# Mutating a helical minibinder against a DUF1499 protein

A loop leucine, contacted by several binder side chains at once, is the most distinctive residue of this site on a DUF1499 domain-containing protein from Acetobacteraceae. The binder has 71 residues and meets the target with its first and third helices. All structures here are computed, and each effect reflects a prediction model's assessment of the interface rather than a measurement.

Target sequence: MSTLSLLMGRGTAGLPQAEPVDFNGLVLPPSPNAHLAAPAGATAERHETTPLLPVSPEAAWAALRMLGEGEARTWKLAEWPDRRQVQWVVRTRLANFPDIVVGQIVPLPGGSGLFLYSRSLIGYSDFGVNKRRIAEWRARMDGALRAP

Starting binder: DPQLQLNLAQLFRGSLEVAREDGLDLAAVAEAFAEALRLTEGEKNPPRKFAKVEGYMERFIDQQIAEKAAQ

Predicted structure:
Amino acid sequence: MSTLSLLMGRGTAGLPQAEPVDFNGLVLPPSPNAHLAAPAGATAERHETTPLLPVSPEAAWAALRMLGEGEARTWKLAEWPDRRQVQWVVRTRLANFPDIVVGQIVPLPGGSGLFLYSRSLIGYSDFGVNKRRIAEWRARMDGALRAP
Amino acid sequence: DPQLQLNLAQLFRGSLEVAREDGLDLAAVAEAFAEALRLTEGEKNPPRKFAKVEGYMERFIDQQIAEKAAQ
Repeated sequence: MSTLSLLMGRGTAGLPQAEPVDFNGLVLPPSPNAHLAAPAGATAERHETTPLLPVSPEAAWAALRMLGEGEARTWKLAEWPDRRQVQWVVRTRLANFPDIVVGQIVPLPGGSGLFLYSRSLIGYSDFGVNKRRIAEWRARMDGALRAP
Repeated sequence: DPQLQLNLAQLFRGSLEVAREDGLDLAAVAEAFAEALRLTEGEKNPPRKFAKVEGYMERFIDQQIAEKAAQ
């Protein structure tokens, strides 16, 4: 995959074919250009822990799959409803650098678990961009679950 | 650094594209990019230099959009 094809694409163009992420086997990249929020014990490593969401997996999934809709420079790459997983690409405003955001819901006792994983396709360091994005998306998810 | 130069070229292209779409003065945007490069000549870390130039251009373009809207 060439860096040029990644940079010259608009929206989802120029990206590798999306494939589901298996969080059970996920190995975080050694470079500081990714950030993972996950339920406790769900992955070997994680940067932050997502709490139990006191809603059904169906309700959490309905909110999650819409989480990137209407957001600037954000395009849905794929959904796998049977896995309750969705992916988006987010591109930086001026340089058009693509970051991939993966969200997944799992059933847990008493509700739902949330995975949110953001990683850059270009560059060694993201200077905290993926961490900040995860914080923003977690806040938006919390808001969506509280909306009437 | 060839990767930095490619990344800066993409930043410049993207800056001009946004400027064109918003009806901004393209020459002013090009001059701002040159100024951002000059102001960051001392930065030796390529990702840090890129981040500084990108931030400068984002602030410049936001200011230009705001000034145009005030007309």

That leucine, target L94, lies against binder L11, V18, E58 and I61. Binder N7 and F50 meet target F97, while binder E17 and D62 form salt bridges with target R10 and R93, respectively. Each mutant is made from the running best, initially this design.

## E58->W

According to the prediction, E58->W makes the binder far worse at holding the target. The helix 3 glutamate lies against target L94, whereas the mutant cannot be placed with confidence. A bulky indole may not fit there, and the starting design is kept.

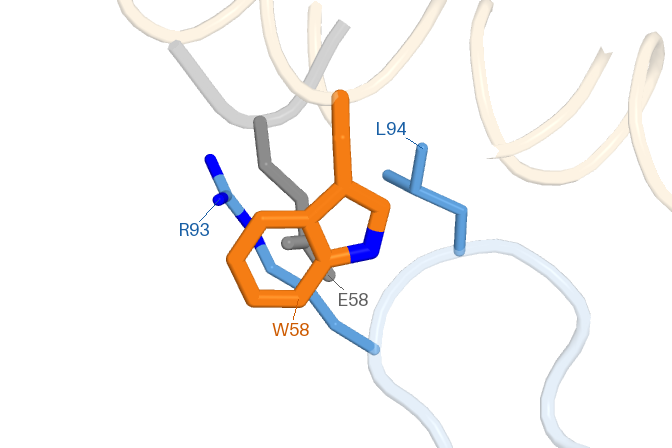
E58->W beside target R93 and L94, with the old side chain gray, the new one orange and target residues blue. In every panel, a dashed line is a polar contact in that particular model; the text follows the consensus of the predictions, so the two can differ.

## N7->W

Predicted binding is greatly enhanced by N7->W. The helix 1 asparagine contacts only target F97, but tryptophan also reaches I122 and Y124. Its broad ring probably covers a hydrophobic patch that a small amide leaves exposed. Elsewhere, binder E58 gains a salt bridge to target R93, and binder E17 loses its bridge to target R10. This mutant becomes the running best.

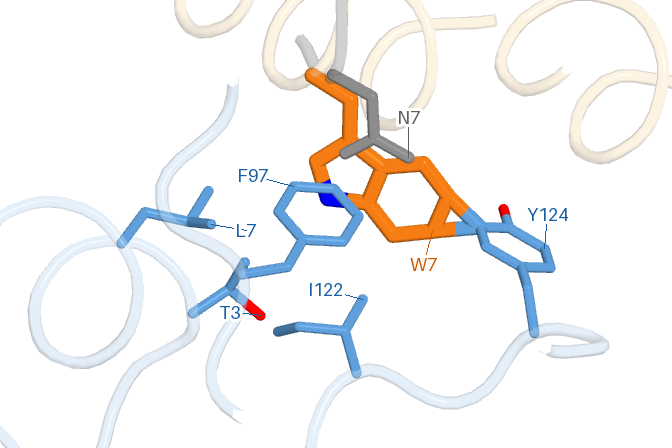
N7->W with target T3, L7, F97, I122 and Y124.

## R13->A/F50->W/M57->E

For R13->A/F50->W/M57->E, we would expect much weaker binding than the running best's. Beforehand, binder R13 rests on target M8, F50 meets target F97, and M57 grazes target L94; afterwards, no reliable arrangement emerges. Lost packing, crowding and a charge near a nonpolar surface are all possible causes that this mutant cannot separate.

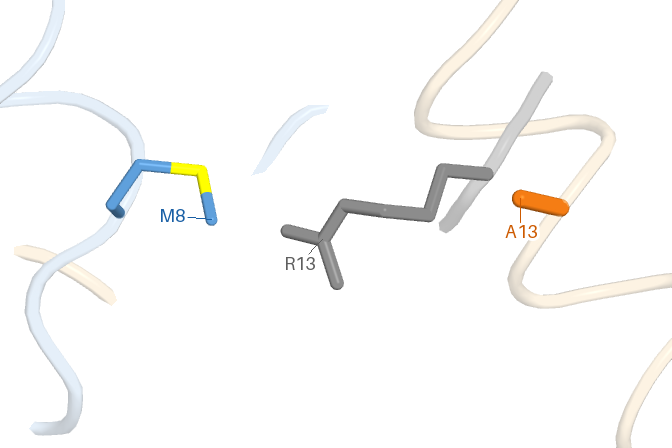
R13->A near target M8, with the mutant laid onto the earlier design's pose.

## W7->N/R38->E/I65->E

Under W7->N/R38->E/I65->E, interaction with the target is predicted to be strongly disfavoured. Binder position 7 gives up target I122 and Y124, and position 38 has no lasting contact either way. Binder E65 forms a salt bridge with target R93, which isoleucine only brushes, but E58 loses its own. Reversing the earlier tryptophan gain is the likeliest cause, though the other mutations may contribute.

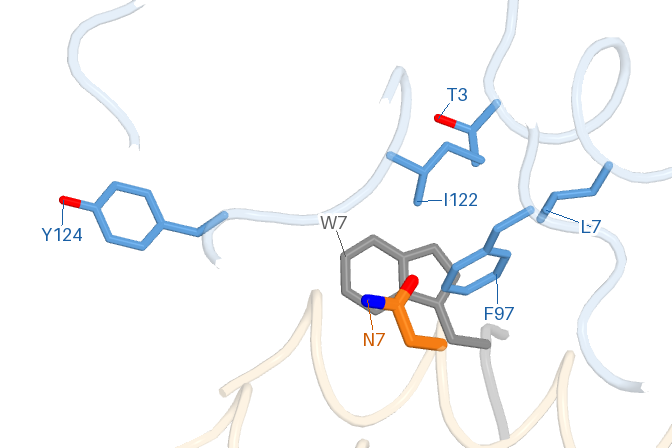
W7->N with target T3, L7, F97, I122 and Y124.

## D22->L

If the binder undergoes D22->L, its complex is expected to form about as readily. Neither side chain at this helix 1 position holds a target contact. Binder P47 replaces R48 against target F127, with no evident benefit, and D22 stays.

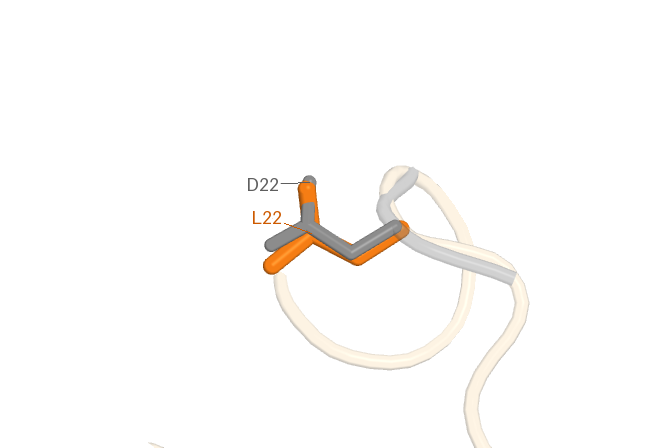
D22->L, with no target residue near enough to draw.

## P47->G

The prediction has P47->G leaving the binder about as good at holding the target. Proline in helix 3 rests on target Y124, whereas glycine only skims target F127, and binder Q10 loses its hydrogen bond to the backbone of target L7. These contacts appear dispensable here, but the mutation is not adopted.

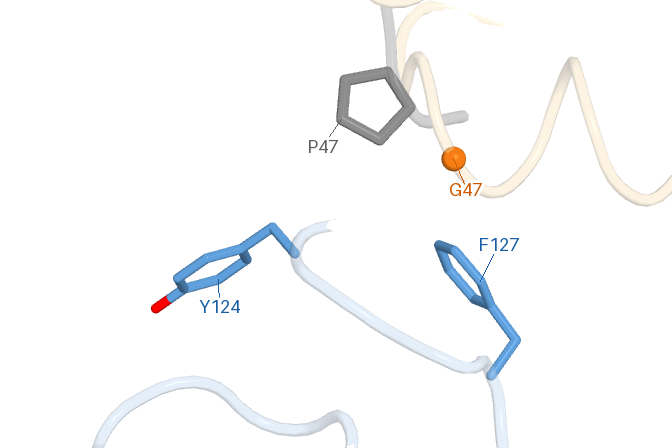
P47->G with target Y124 and F127.

## R38->E

Modelled binding is essentially unaffected by R38->E. This helix 2 position makes no persistent target contact with either charge, which suggests that it contributes little to the loss in W7->N/R38->E/I65->E. The running best is unchanged.

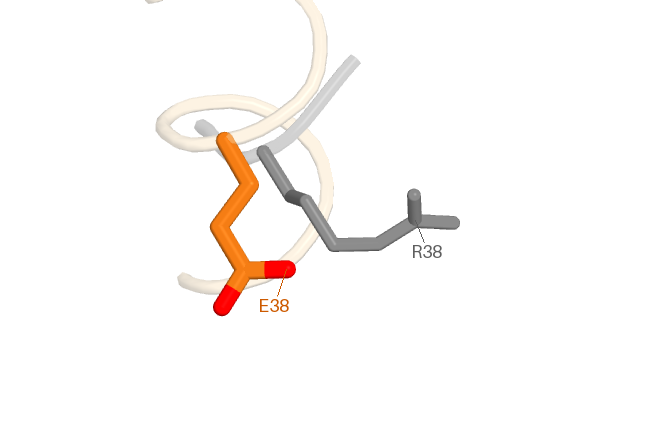
R38->E, with no target residue within drawing range.

## L11->N

For L11->N, we would expect binding to be far weaker than the running best's. The helix 1 leucine sits against target L94, while asparagine makes only glancing contact with L94 and A95. Binder Q10 also loses its hydrogen bond to the backbone of target A95. A polar amide is probably a poor partner for this nonpolar stretch of loop, and L11 is retained.

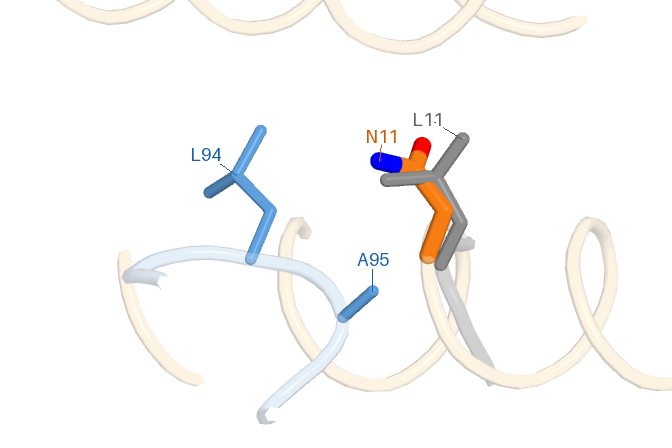
L11->N with target L94 and A95.

## Q3->R

Under Q3->R, the computed interaction is about the same. Glutamine near the start of helix 1 only brushes target T3 and Y124, and arginine finds no regular partner, so little seems to be at stake. Binder P47 picks up contact with target F127, but the running best stands.

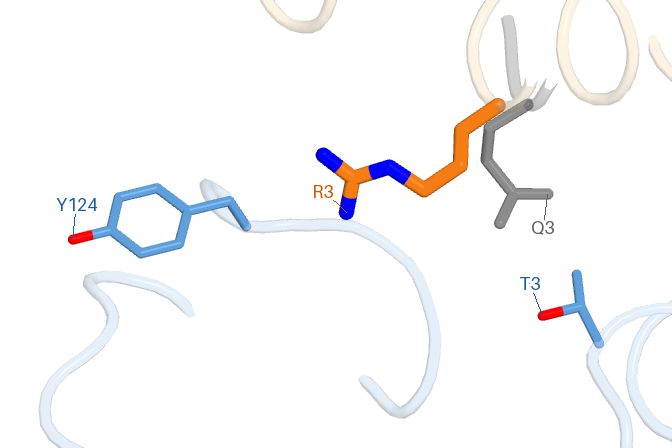
Q3->R with target T3 and Y124.

## Q10->H

With Q10->H, the complex is predicted to form less readily. Both side chains at this helix 1 position lie against target L7 and A95 and hydrogen-bond to their backbones. Binder R48 leaves target F127, but that also happens in the neutral D22->L mutant. The contacts do not explain the decline, and histidine is not kept.

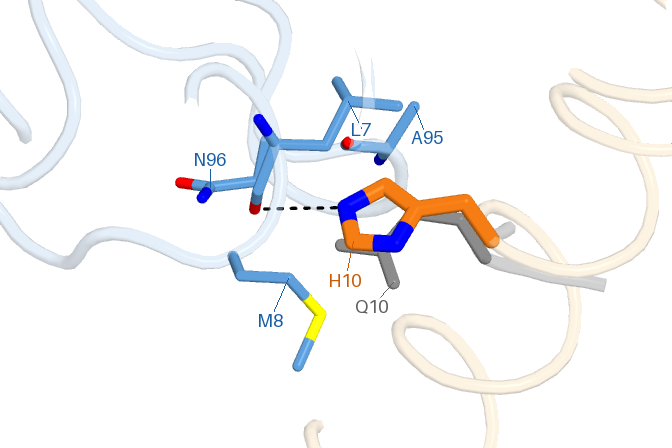
Q10->H with target L7, M8, A95 and N96.

## E58->Q

According to the prediction, E58->Q makes the binder worse at holding the target. Glutamine preserves packing against target L94 but loses the salt bridge and a backbone hydrogen bond with target R93; binder R48 again leaves target F127. Since the two side chains are similar in size, the negative charge probably matters. E58 stays.

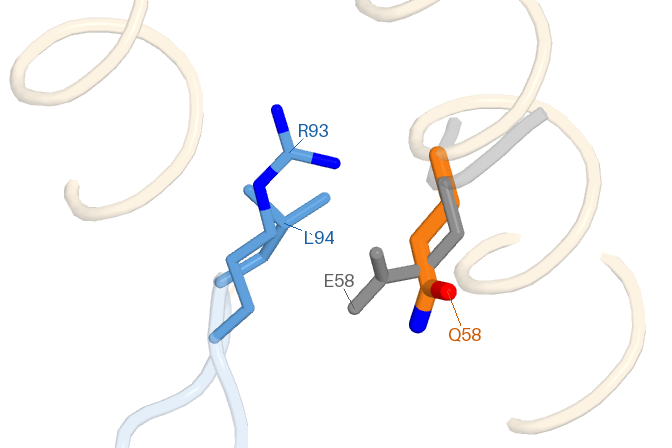
E58->Q with target R93 and L94.

## Q10->F/A34->P/Y56->F

Predicted binding is enhanced by Q10->F/A34->P/Y56->F. Binder position 10 trades its backbone hydrogen bonds and its contact with target A95 for packing across L4, L7 and M8, a nonpolar helical surface of the target. Binder E17 regains its salt bridge to target R10, although binder R13 now brings a like charge close to that arginine.

Binder positions 34 and 56, in helices 2 and 3, have no sustained target contact before or after. Phenylalanine at position 10 is therefore a plausible source of the gain, but its effect is not isolated. All three mutations are carried forward.

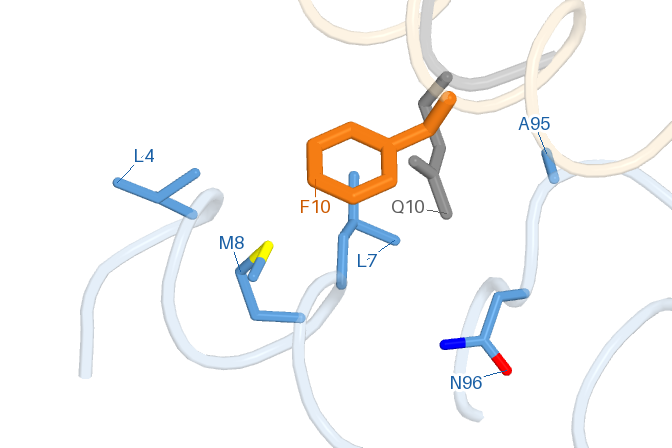
Q10->F with target L4, L7, M8, A95 and N96.

## F10->W

For F10->W, we would expect weaker binding than the running best's. Tryptophan keeps target L7 and M8 and adds packing and a backbone hydrogen bond at A95, but gives up L4. Binder L6 loses target T3, binder L11 loses target A95, and binder R13 is no longer close to target R10. The larger ring may disturb neighbouring packing by more than a hydrogen bond repays, and F10 is retained.

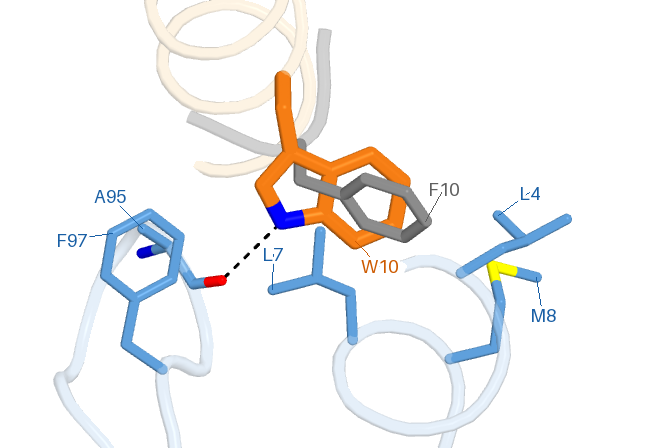
F10->W with target L4, L7, M8, A95 and F97.

## G14->W

Under G14->W, the modelled interaction is heavily disfavoured. Glycine in helix 1 lightly touches target L94, and the mutant has no dependable placement. The absence of a side chain may be what lets the target loop approach, so sparse contact need not mean spare room. G14 stays.

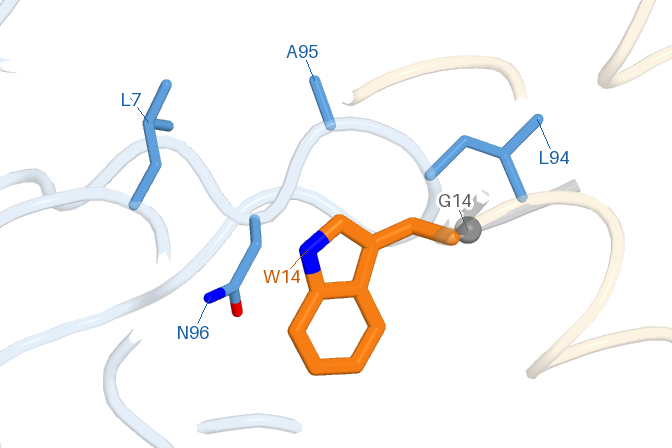
G14->W with target L7, L94, A95 and N96.

## F12->Y/P47->G/I61->L

If the binder undergoes F12->Y/P47->G/I61->L, its complex is expected to form more readily. Both before and after, binder position 12 lacks a stable target contact, 47 skims target F127, and 61 in helix 3 rests on target L94. P47->G alone is neutral in the earlier background, and leucine might fit L94 better than isoleucine, but the contacts do not identify a cause. This mutant becomes the running best.

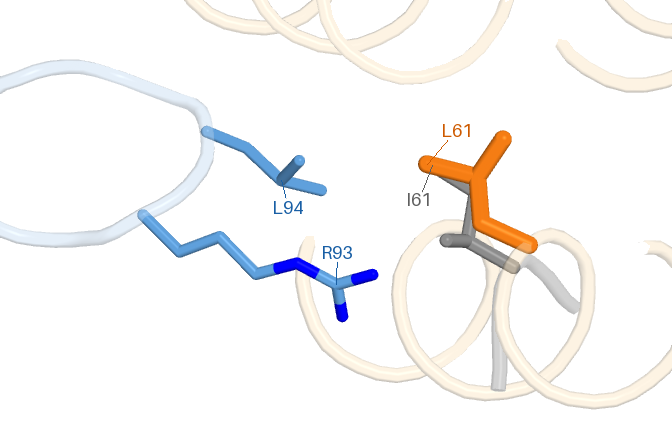
I61->L with target R93 and L94.

## L11->V/G14->V/I65->Q

The prediction has L11->V/G14->V/I65->Q making the binder far worse at holding the target. In the running best, L11 meets target L94 and A95, while G14 and I65 graze target L94 and R93, respectively. The mutant cannot be positioned reliably. Valine may be too short at 11 and too bulky at 14, consistent with the earlier single mutants, though no individual mutation can be blamed. None is kept.

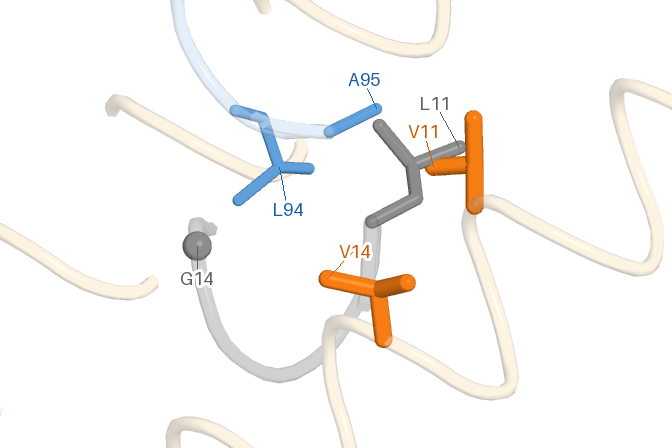
L11->V/G14->V with target L94 and A95.

## The final design and the target's preferences

The overall best design carries N7->W/Q10->F/F12->Y/A34->P/P47->G/Y56->F/I61->L. It is predicted to bind far better than the starting design, with a confidently modelled interface.

Final binder: DPQLQLWLAFLYRGSLEVAREDGLDLAAVAEAFPEALRLTEGEKNPGRKFAKVEGFMERFLDQQIAEKAAQ

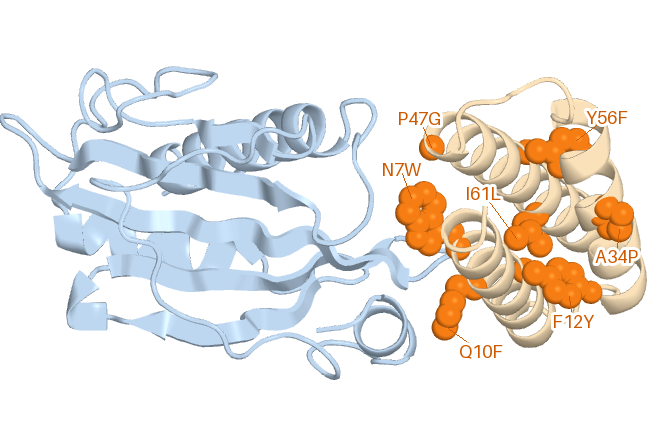
The whole final complex, with the target pale blue, the binder pale orange and side chains that differ from the start as orange spheres.

The predictions favour a large aromatic residue at binder position 7, where tryptophan gives the clearest single gain and finally covers target F97, I122 and G123. Phenylalanine is preferred to tryptophan at position 10, against target L4, L7 and M8. Nonpolar binder L11, V18 and L61 gather around target L94, while acidic E58 and D62 pair with target R93. Binder F50 adds packing against target A95 and F97, L6 against target T3, and R48 and A51 against target F127, although none of these four is tested alone.

The predictions argue against a small polar residue at binder position 7 or 11, bulk at 14, and a neutral or bulky replacement for E58. Single mutations at positions 3, 22, 38 and 47 make little difference. What they favour overall is closely fitted hydrophobic packing that leaves room for the target's L94 loop, with negative charge beside its R93.